Antibody Fv mutations against a Gemmatimonadota oxidative damage protection protein

The target is the oxidative damage protection protein from Gemmatimonadota, possibly a single domain of it (its residues carry no prefix): MAVITCARCGLEGESQAFKPLPTEFGQRIYDTICKTCWAEWLKTQQQLINHYGLVPHQPKAKELLLRNMEQFLFGEGAADSIP

The starting Fv, with heavy (H:) and light (L:) chains each numbered sequentially: VH: QVQLVQSGAEVKKPGASVKVSCKASGYTLPRPAYHWVRQAPGQGLEWMGRIRTDNGDTKYAPRLQDRVTMTRDTSTSTVYMELSSLRSEDTAVYYCASLQRGRFYWGQGTTVTVSS VL: DVVMTQSPLSLPVTLGQPASISCKSSQSLSDRRALSQLNWFQQRPGQSPRRLIYQVSRRDPGVPDRFSGSGSGTDFTLKISRVEAEDVGVYYCLQMRGGALLFGQGTRLEIK

Predicted starting complex, target first:
Amino acid sequence: MAVITCARCGLEGESQAFKPLPTEFGQRIYDTICKTCWAEWLKTQQQLINHYGLVPHQPKAKELLLRNMEQFLFGEGAADSIP
Amino acid sequence: QVQLVQSGAEVKKPGASVKVSCKASGYTLPRPAYHWVRQAPGQGLEWMGRIRTDNGDTKYAPRLQDRVTMTRDTSTSTVYMELSSLRSEDTAVYYCASLQRGRFYWGQGTTVTVSS
Amino acid sequence: DVVMTQSPLSLPVTLGQPASISCKSSQSLSDRRALSQLNWFQQRPGQSPRRLIYQVSRRDPGVPDRFSGSGSGTDFTLKISRVEAEDVGVYYCLQMRGGALLFGQGTRLEIK
């Protein structure tokens, strides 16, 4: 693990120990997002699951969570709600 | 989308101080960090320092650390840079900047002119 | 202290021709996380700087694909495949390190 300038918060922080997703997007998170900002996403993810009653295994829930992750970490994609 | 808006141009005499403000608006992080970067006429970018708005902690460029002070006002989403004991070589455009959610935002710049 | 050194400092280019700007770090960026801290900025005349490239080679949104970045270790390059009039300005490499921003001296790109 190393100290990086996090792409989300702009602060010096510890890098993550492991790639959080097996994708190229996961590689980007691993390379640029500190442990603190990743932990904040995981809290936000749980709040989204609870608020919208998401079933995390369903494709639509995965898509919504991925779009929100992109917005939360990198300001990309549309933050979405399932009404 | 974050917008950084800086205070207006300043004209100062040697020995005075200047305080530049940078107000953030839009979809900001709860506790962002801000950098100050200056550029003398015809010259490159010089990093001056950075302030964390979560706790007010600062880090300054060694060349400037005895003359620069950065502060924040979280209630107005504003950060400040104050440079004291001004000299003619401090004449520059002063920028605030912030890396938030994968994007690097810059203020419009504040011209500070130091002349006798 | 880490120093970022750019070359050339002045780069006159004919419209439509390629341009290449070198940036060298006095300390090696040898791992993936150190490389994530290497950026390129453009400053058009009279404007604030704008980031073009982060993590050595990734383009920011809205940056034309004629801009590309590459490099590793101590040596990094920004290339413009076909220079356009709007590309006039000064280009800076930047290493984010220890909470600081370490800029190169800048390369002034002009149309000749």

The structures and binding effects here are computed, not measured, so experiments might show something different.

Round 1. Q: For the variant with H:G102N and L:M96S, which way does predicted binding move? A: Upward: it improves. In CDR-H3, H:G102 only hydrogen bonds to target A7, backbone to backbone. Asparagine keeps that bond and adds a side chain that rests against A7 and F74. Nearby, H:R103 gains a hydrogen bond to the F74 backbone, while H:R101 loses its backbone bond to G75. In CDR-L3, the smaller L:S96 touches T5 just as methionine did. Filling the space beside A7 and F74 may explain the gain, but neither mutation is tested alone. Both enter the parent sequence, the best design so far and the basis for the next comparison.

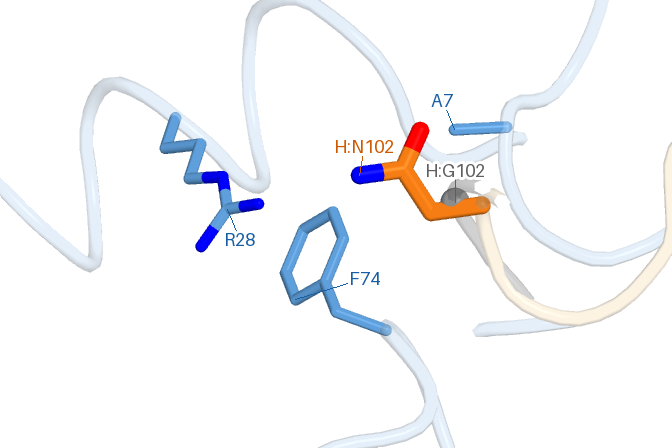
H:G102N near target A7, R28 and F74, with the old side chain in gray, the new one in orange and target residues in blue. These views use one predicted model apiece and draw its polar contacts as dashes; the text counts only contacts that most of the models share.

Round 2. Q: Does H:R101L strengthen the binder's modelled hold on the target? A: No, it stays roughly where it was. This CDR-H3 arginine forms a backbone hydrogen bond with R8 but also puts two positive charges close together. Leucine keeps the bond, removes that charge pairing and lies against R8, F74 and G75. The seemingly better chemistry brings no gain, suggesting that the backbone matters more here than the side chain. The parent sequence keeps arginine.

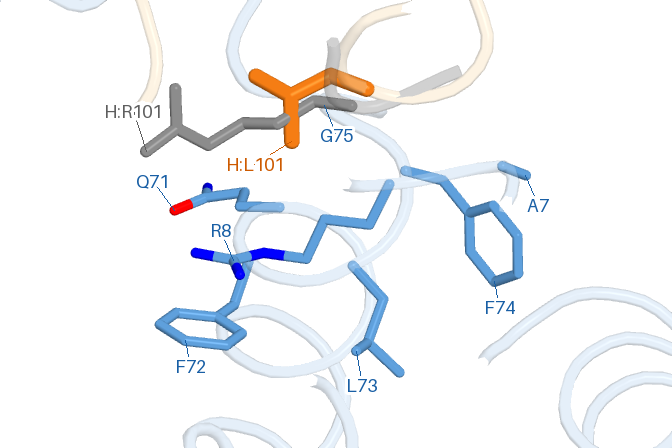
H:R101L with target A7, R8 and the stretch from Q71 to G75.

Round 3. Q: Is L:R58Y predicted to make the binder stickier toward the target? A: No, likely unchanged. In CDR-L2, L:R58 forms a salt bridge with E24 and leans on the similarly charged R28, both in a target helix. Tyrosine makes no lasting contact. Losing an attraction and a repulsion together may roughly cancel out, and the mutation is not kept.

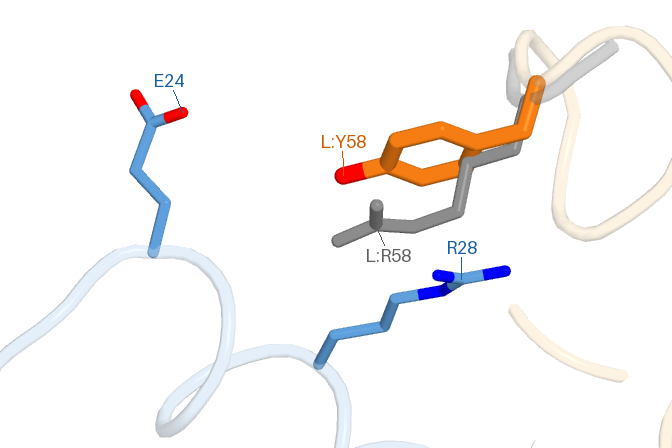
L:R58Y with target E24 and R28.

Round 4. Q: In which direction, if any, does H:P32S shift predicted binding? A: Binding improves. The CDR-H1 proline has no stable contact with the target, and serine only grazes C9 and L11. The larger change is next door: H:R31 now settles against C9 and L11, though it also approaches the positive R8, while H:A33 leaves L11. Proline restricts the backbone, so replacing it plausibly frees the loop to bring H:R31 onto the target. H:P32S joins the parent sequence.

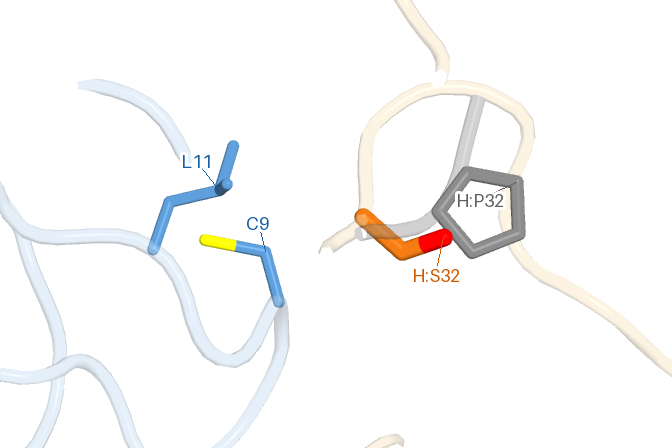
H:P32S with target C9 and L11.

Round 5. Q: Does H:T53N give the binder a firmer predicted grip? A: No, the grip is about the same. Neither threonine nor asparagine at this CDR-H2 position keeps in touch with the target, so exchanging one small polar residue for another has little to act on. A contact appears elsewhere, between L:D31 and target A2, without evident benefit. Threonine stays.

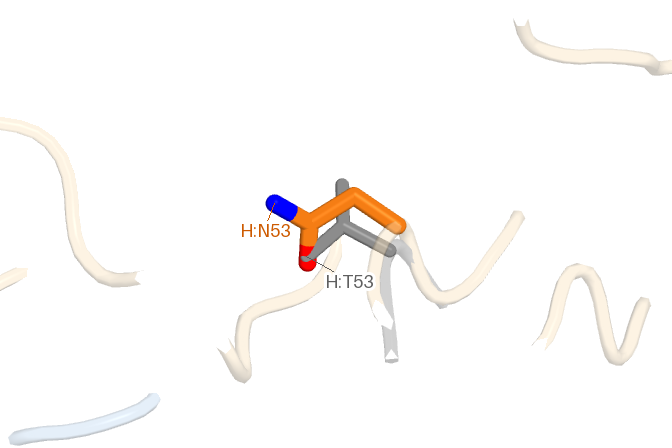
H:T53N, with no target residue close enough to be drawn.

Round 6. Q: Are H:R31Q and L:R97P together expected to make the binder stickier? A: No, likely less sticky. In the parent sequence, H:R31 of CDR-H1 lies against C9, L11 and T36 and forms a salt bridge with E40, despite the nearby R8. The shorter, neutral glutamine merely brushes C9. In CDR-L3, proline gives up the faint contact of L:R97 with T5, and L:S96 loses T5 too. New contacts of L:R33 with I4 and L:Q55 with T32 do not compensate. Losing the reach and charge of H:R31 is a plausible cause, but proline may also disturb CDR-L3, and the effects cannot be separated. Both mutations are dropped.

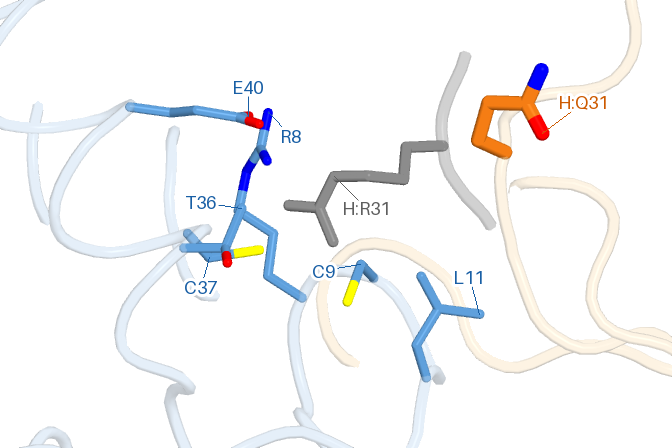
H:R31Q with target R8, C9, L11, T36, C37 and E40.

Round 7. Q: For the H:R52Y variant, which way does computed binding go? A: There is no directional change. In CDR-H2, H:R52 rests on the hydrophobic L11. Tyrosine does likewise and adds a hydrogen bond to the E12 backbone, while L:R33 picks up I4. The new bond may do little more than replace one with water, as often happens at a protein surface. The parent sequence is unchanged.

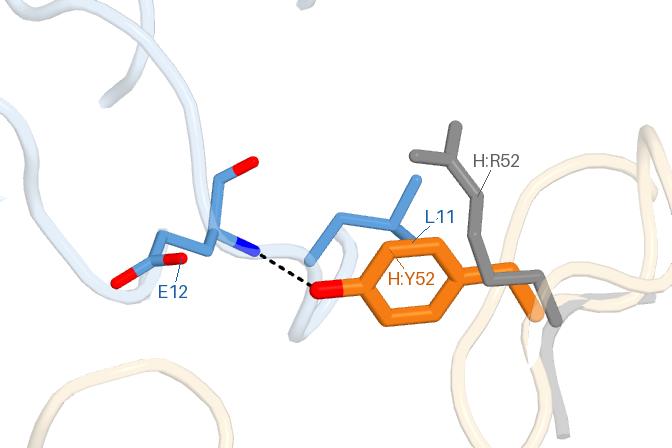
H:R52Y with target L11 and E12.

Round 8. Q: Does L:G98A strengthen the predicted hold on the target? A: No, it remains about level. Glycine and alanine at this CDR-L3 position both just skim E12, and an added methyl group has little to offer a carboxylate. H:A33 regains its contact with L11, to no clear effect. Glycine is retained.

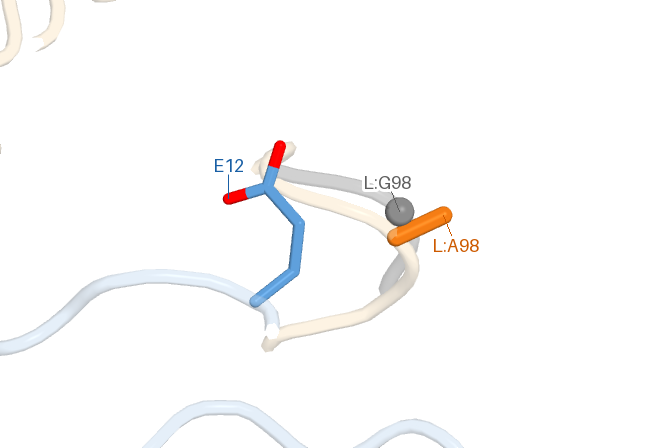
L:G98A with target E12.

Round 9. Q: Is H:R101L predicted to make the binder stickier now that the parent sequence carries H:P32S? A: No, again likely unchanged. Arginine here touches G75 and sits near the positive charge of R8. Leucine trades these for side-chain contact with R8, and the backbone hydrogen bond to R8 survives once more. The same result in two backgrounds suggests that this charge pairing costs little overall. The mutation is set aside.

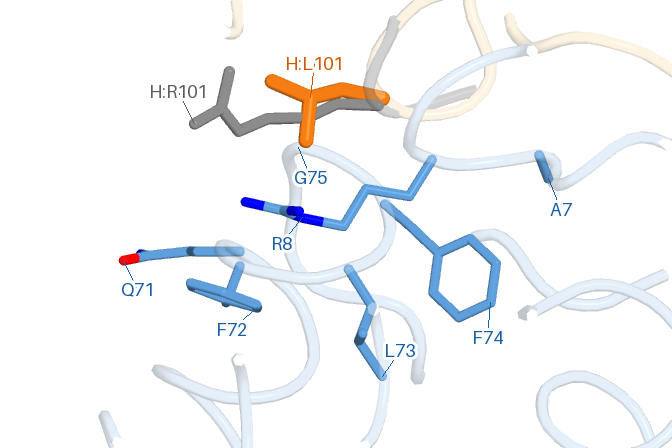
H:R101L beside target A7, R8 and residues Q71 through G75.

Round 10. Q: What direction does predicted binding take with H:L29R? A: Downward: it deteriorates. In CDR-H1, H:L29 nestles against R8 and C9 of a target loop. Arginine loses that packing and instead brings its positive charge near R8. Elsewhere, H:R101 no longer crowds the R8 charge and hydrogen bonds to the Q71 backbone, and the L:G99 backbone bonds to E12, but these changes are not enough. The site appears to suit a nonpolar side chain, although lost packing and added repulsion could both contribute. Leucine stays.

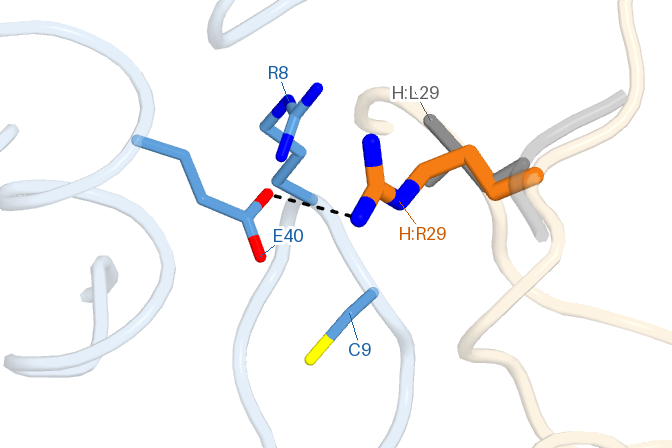
H:L29R with target R8, C9 and E40.

Round 11. Q: Does L:Y54H tighten the binder's modelled grip? A: No, it stays much as before. L:Y54, a framework residue just ahead of CDR-L2, hydrogen bonds to R28. The shorter histidine hardly reaches R28, while L:R32 gains contact with Q27. Either the tyrosine's bond is worth little or the new contact offsets its loss. The parent sequence keeps tyrosine.

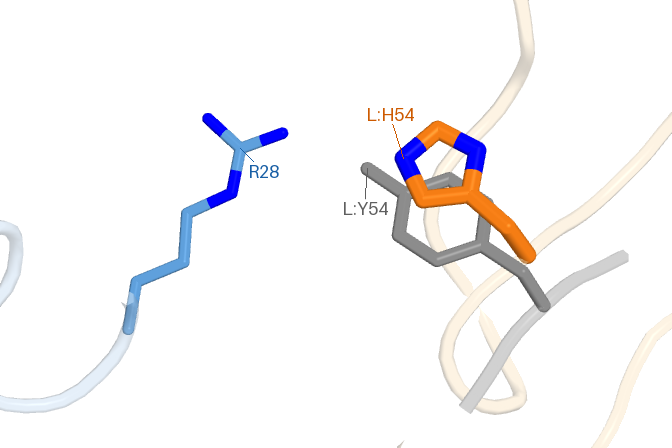
L:Y54H with target R28.

Round 12. Q: Is L:L35E expected to make the binder stickier? A: No, likely unchanged. Going from a hydrophobic side chain to an acidic one is a big chemical step, but neither makes steady contact from this CDR-L1 position, so the new charge has no direct partner on the target. L:Q55 comes to rest on T32 with no apparent gain. The mutation is not adopted.

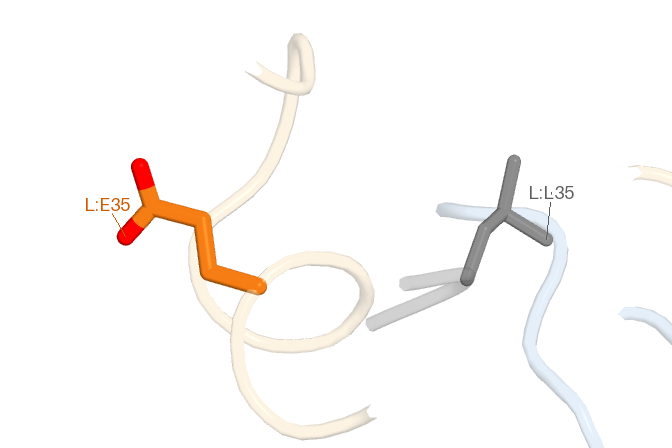
L:L35E, with the old binder laid onto the new pose and no target residue near enough to be drawn.

Round 13. Q: For the H:R52A variant, does predicted binding move up or down? A: Neither way. Cutting this CDR-H2 side chain back to a methyl group leaves only a light touch on L11. Meanwhile, H:A33 moves against L11 and forms a backbone-to-backbone hydrogen bond with C9, which may make up the difference. Arginine, tyrosine and alanine all fare alike, so the position seems tolerant. Arginine remains.

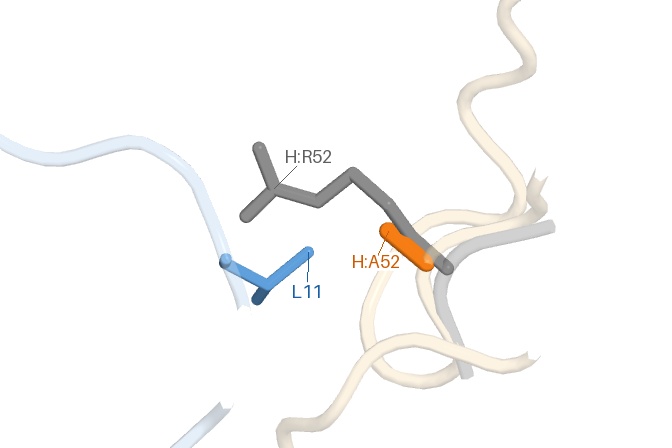
H:R52A with target L11.

Round 14. Q: Does L:L35I strengthen the computed hold on the target? A: No, it is roughly the same. Isoleucine, like leucine and glutamate, finds no lasting partner from this part of CDR-L1. The contact between L:D31 and target A2 reappears, again without benefit. Neither shape nor charge has mattered at this position, and the parent sequence keeps leucine.

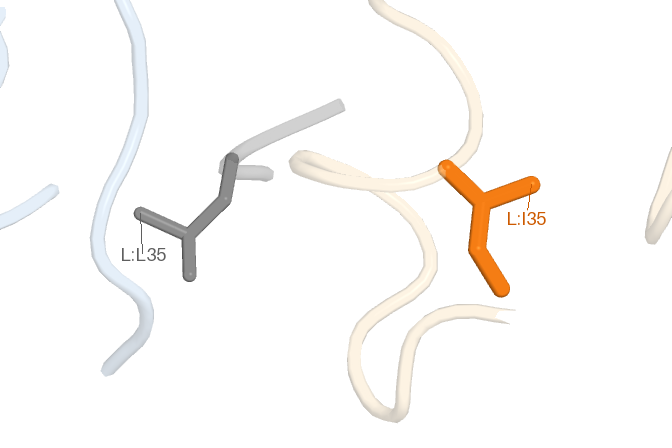
L:L35I, shown with the old binder superimposed on the new pose and no target residue within drawing range.

Round 15. Q: Are H:R103Y and L:S96Q together predicted to make the binder stickier? A: No, likely less sticky. In CDR-H3, tyrosine replaces the hydrogen bond from H:R103 to the F74 backbone with packing against G75. In CDR-L3, serine sits against T5, whereas the longer glutamine only grazes it. A poor fit of the bulky ring, the weakened T5 contact or both could be responsible. Neither mutation is carried forward.

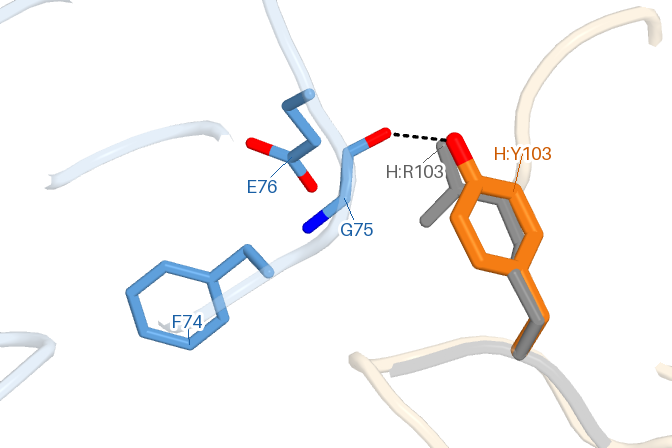
H:R103Y with target F74, G75 and E76.

Round 16. Q: Which way does L:S36A move modelled binding? A: There is no real shift. This CDR-L1 serine hydrogen bonds to the backbone of target D31 in the starting design, but has no steady contact in the parent sequence, so its hydroxyl has little to lose. Alanine lightly touches target D31 and T32. Contacts of H:A33 with L11, L:R32 with Q27 and L:R33 with I4 also appear, and as in earlier rounds they bring no gain. Serine stays.

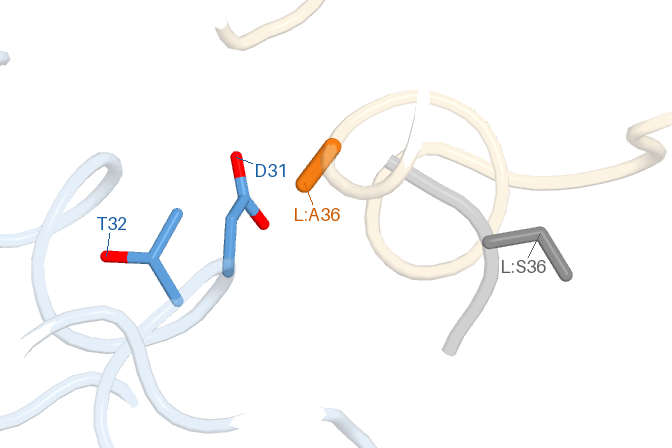
L:S36A with target D31 and T32, the old binder laid onto the new pose.

Round 17. Q: Does H:R103H strengthen the binder's predicted hold? A: No, it stays about where it was. The shorter histidine loses this CDR-H3 position's hydrogen bond to the F74 backbone and makes no stable contact in its place. The bond therefore looks dispensable, and its loss alone is unlikely to explain round 15. That points toward the tyrosine itself or L:S96Q, without deciding between them. Arginine is kept.

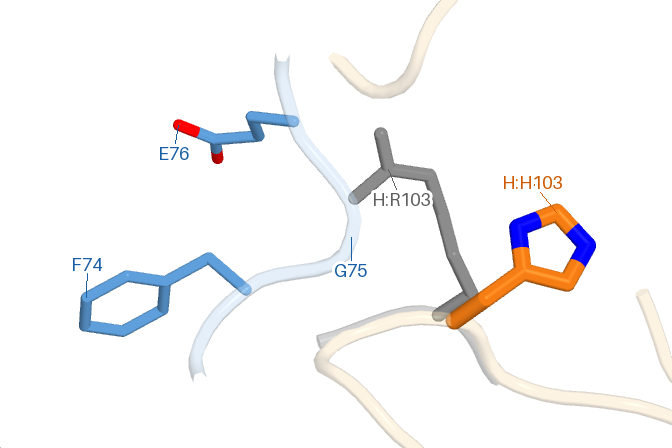
H:R103H with target F74, G75 and E76.

Round 18. Q: Is H:R103Q expected to make the binder stickier? A: No, likely unchanged. Glutamine preserves the hydrogen bond to the F74 backbone without arginine's charge, and H:A33 again touches L11. Together with the histidine result, this suggests that neither the charge nor the bond is essential here. The parent sequence stands.

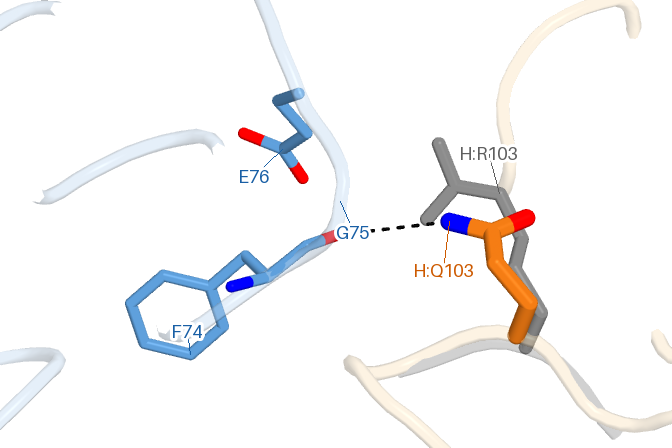
H:R103Q with target F74, G75 and E76.

The best design overall is the one from round 4, carrying H:P32S, H:G102N and L:M96S. It is predicted to bind far better than the starting design, and its modelled interface is confident.

Its sequence is: VH: QVQLVQSGAEVKKPGASVKVSCKASGYTLPRSAYHWVRQAPGQGLEWMGRIRTDNGDTKYAPRLQDRVTMTRDTSTSTVYMELSSLRSEDTAVYYCASLQRNRFYWGQGTTVTVSS VL: DVVMTQSPLSLPVTLGQPASISCKSSQSLSDRRALSQLNWFQQRPGQSPRRLIYQVSRRDPGVPDRFSGSGSGTDFTLKISRVEAEDVGVYYCLQSRGGALLFGQGTRLEIK

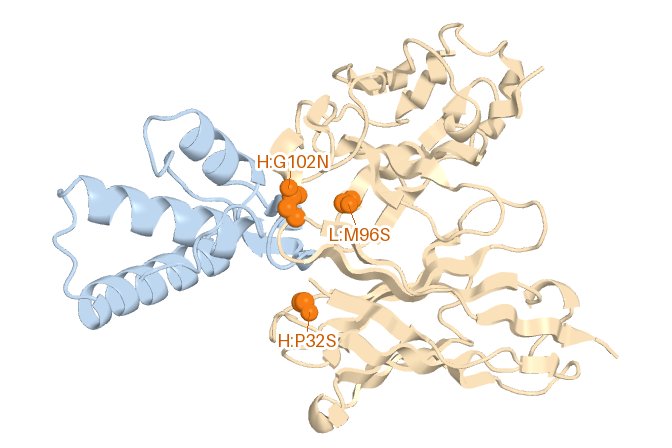
The whole final complex, with the target in pale blue, the binder in pale orange and the side chains that differ from the start as orange spheres.

What does this target want from a binder? The predictions favor a heavy-chain grip on the segment from A7 to L11, extended to F74 and E40. In CDR-H1, they favor nonpolar leucine at H:29 against R8 and C9, and serine over proline at H:32. Serine seems to let the long, positive H:R31 lie across C9, L11 and T36 and pair with E40. In CDR-H3, backbone hydrogen bonds from H:101 to R8 and from H:102 to A7 persist through the mutations at those positions. The favored design also has asparagine at H:102 against A7 and F74, and a small serine at L:96 against T5, though the evidence for these two is shared.

The predictions argue against arginine at H:29, and against the pairs H:R31Q with L:R97P and H:R103Y with L:S96Q. They are largely indifferent to the single mutations tried at H:52, H:101, H:103, L:54 and L:58, even though these residues touch the target, and to those at the more peripheral H:53, L:35, L:36 and L:98. Adding a hydrogen bond or removing a like charge is not enough by itself to improve predicted binding here.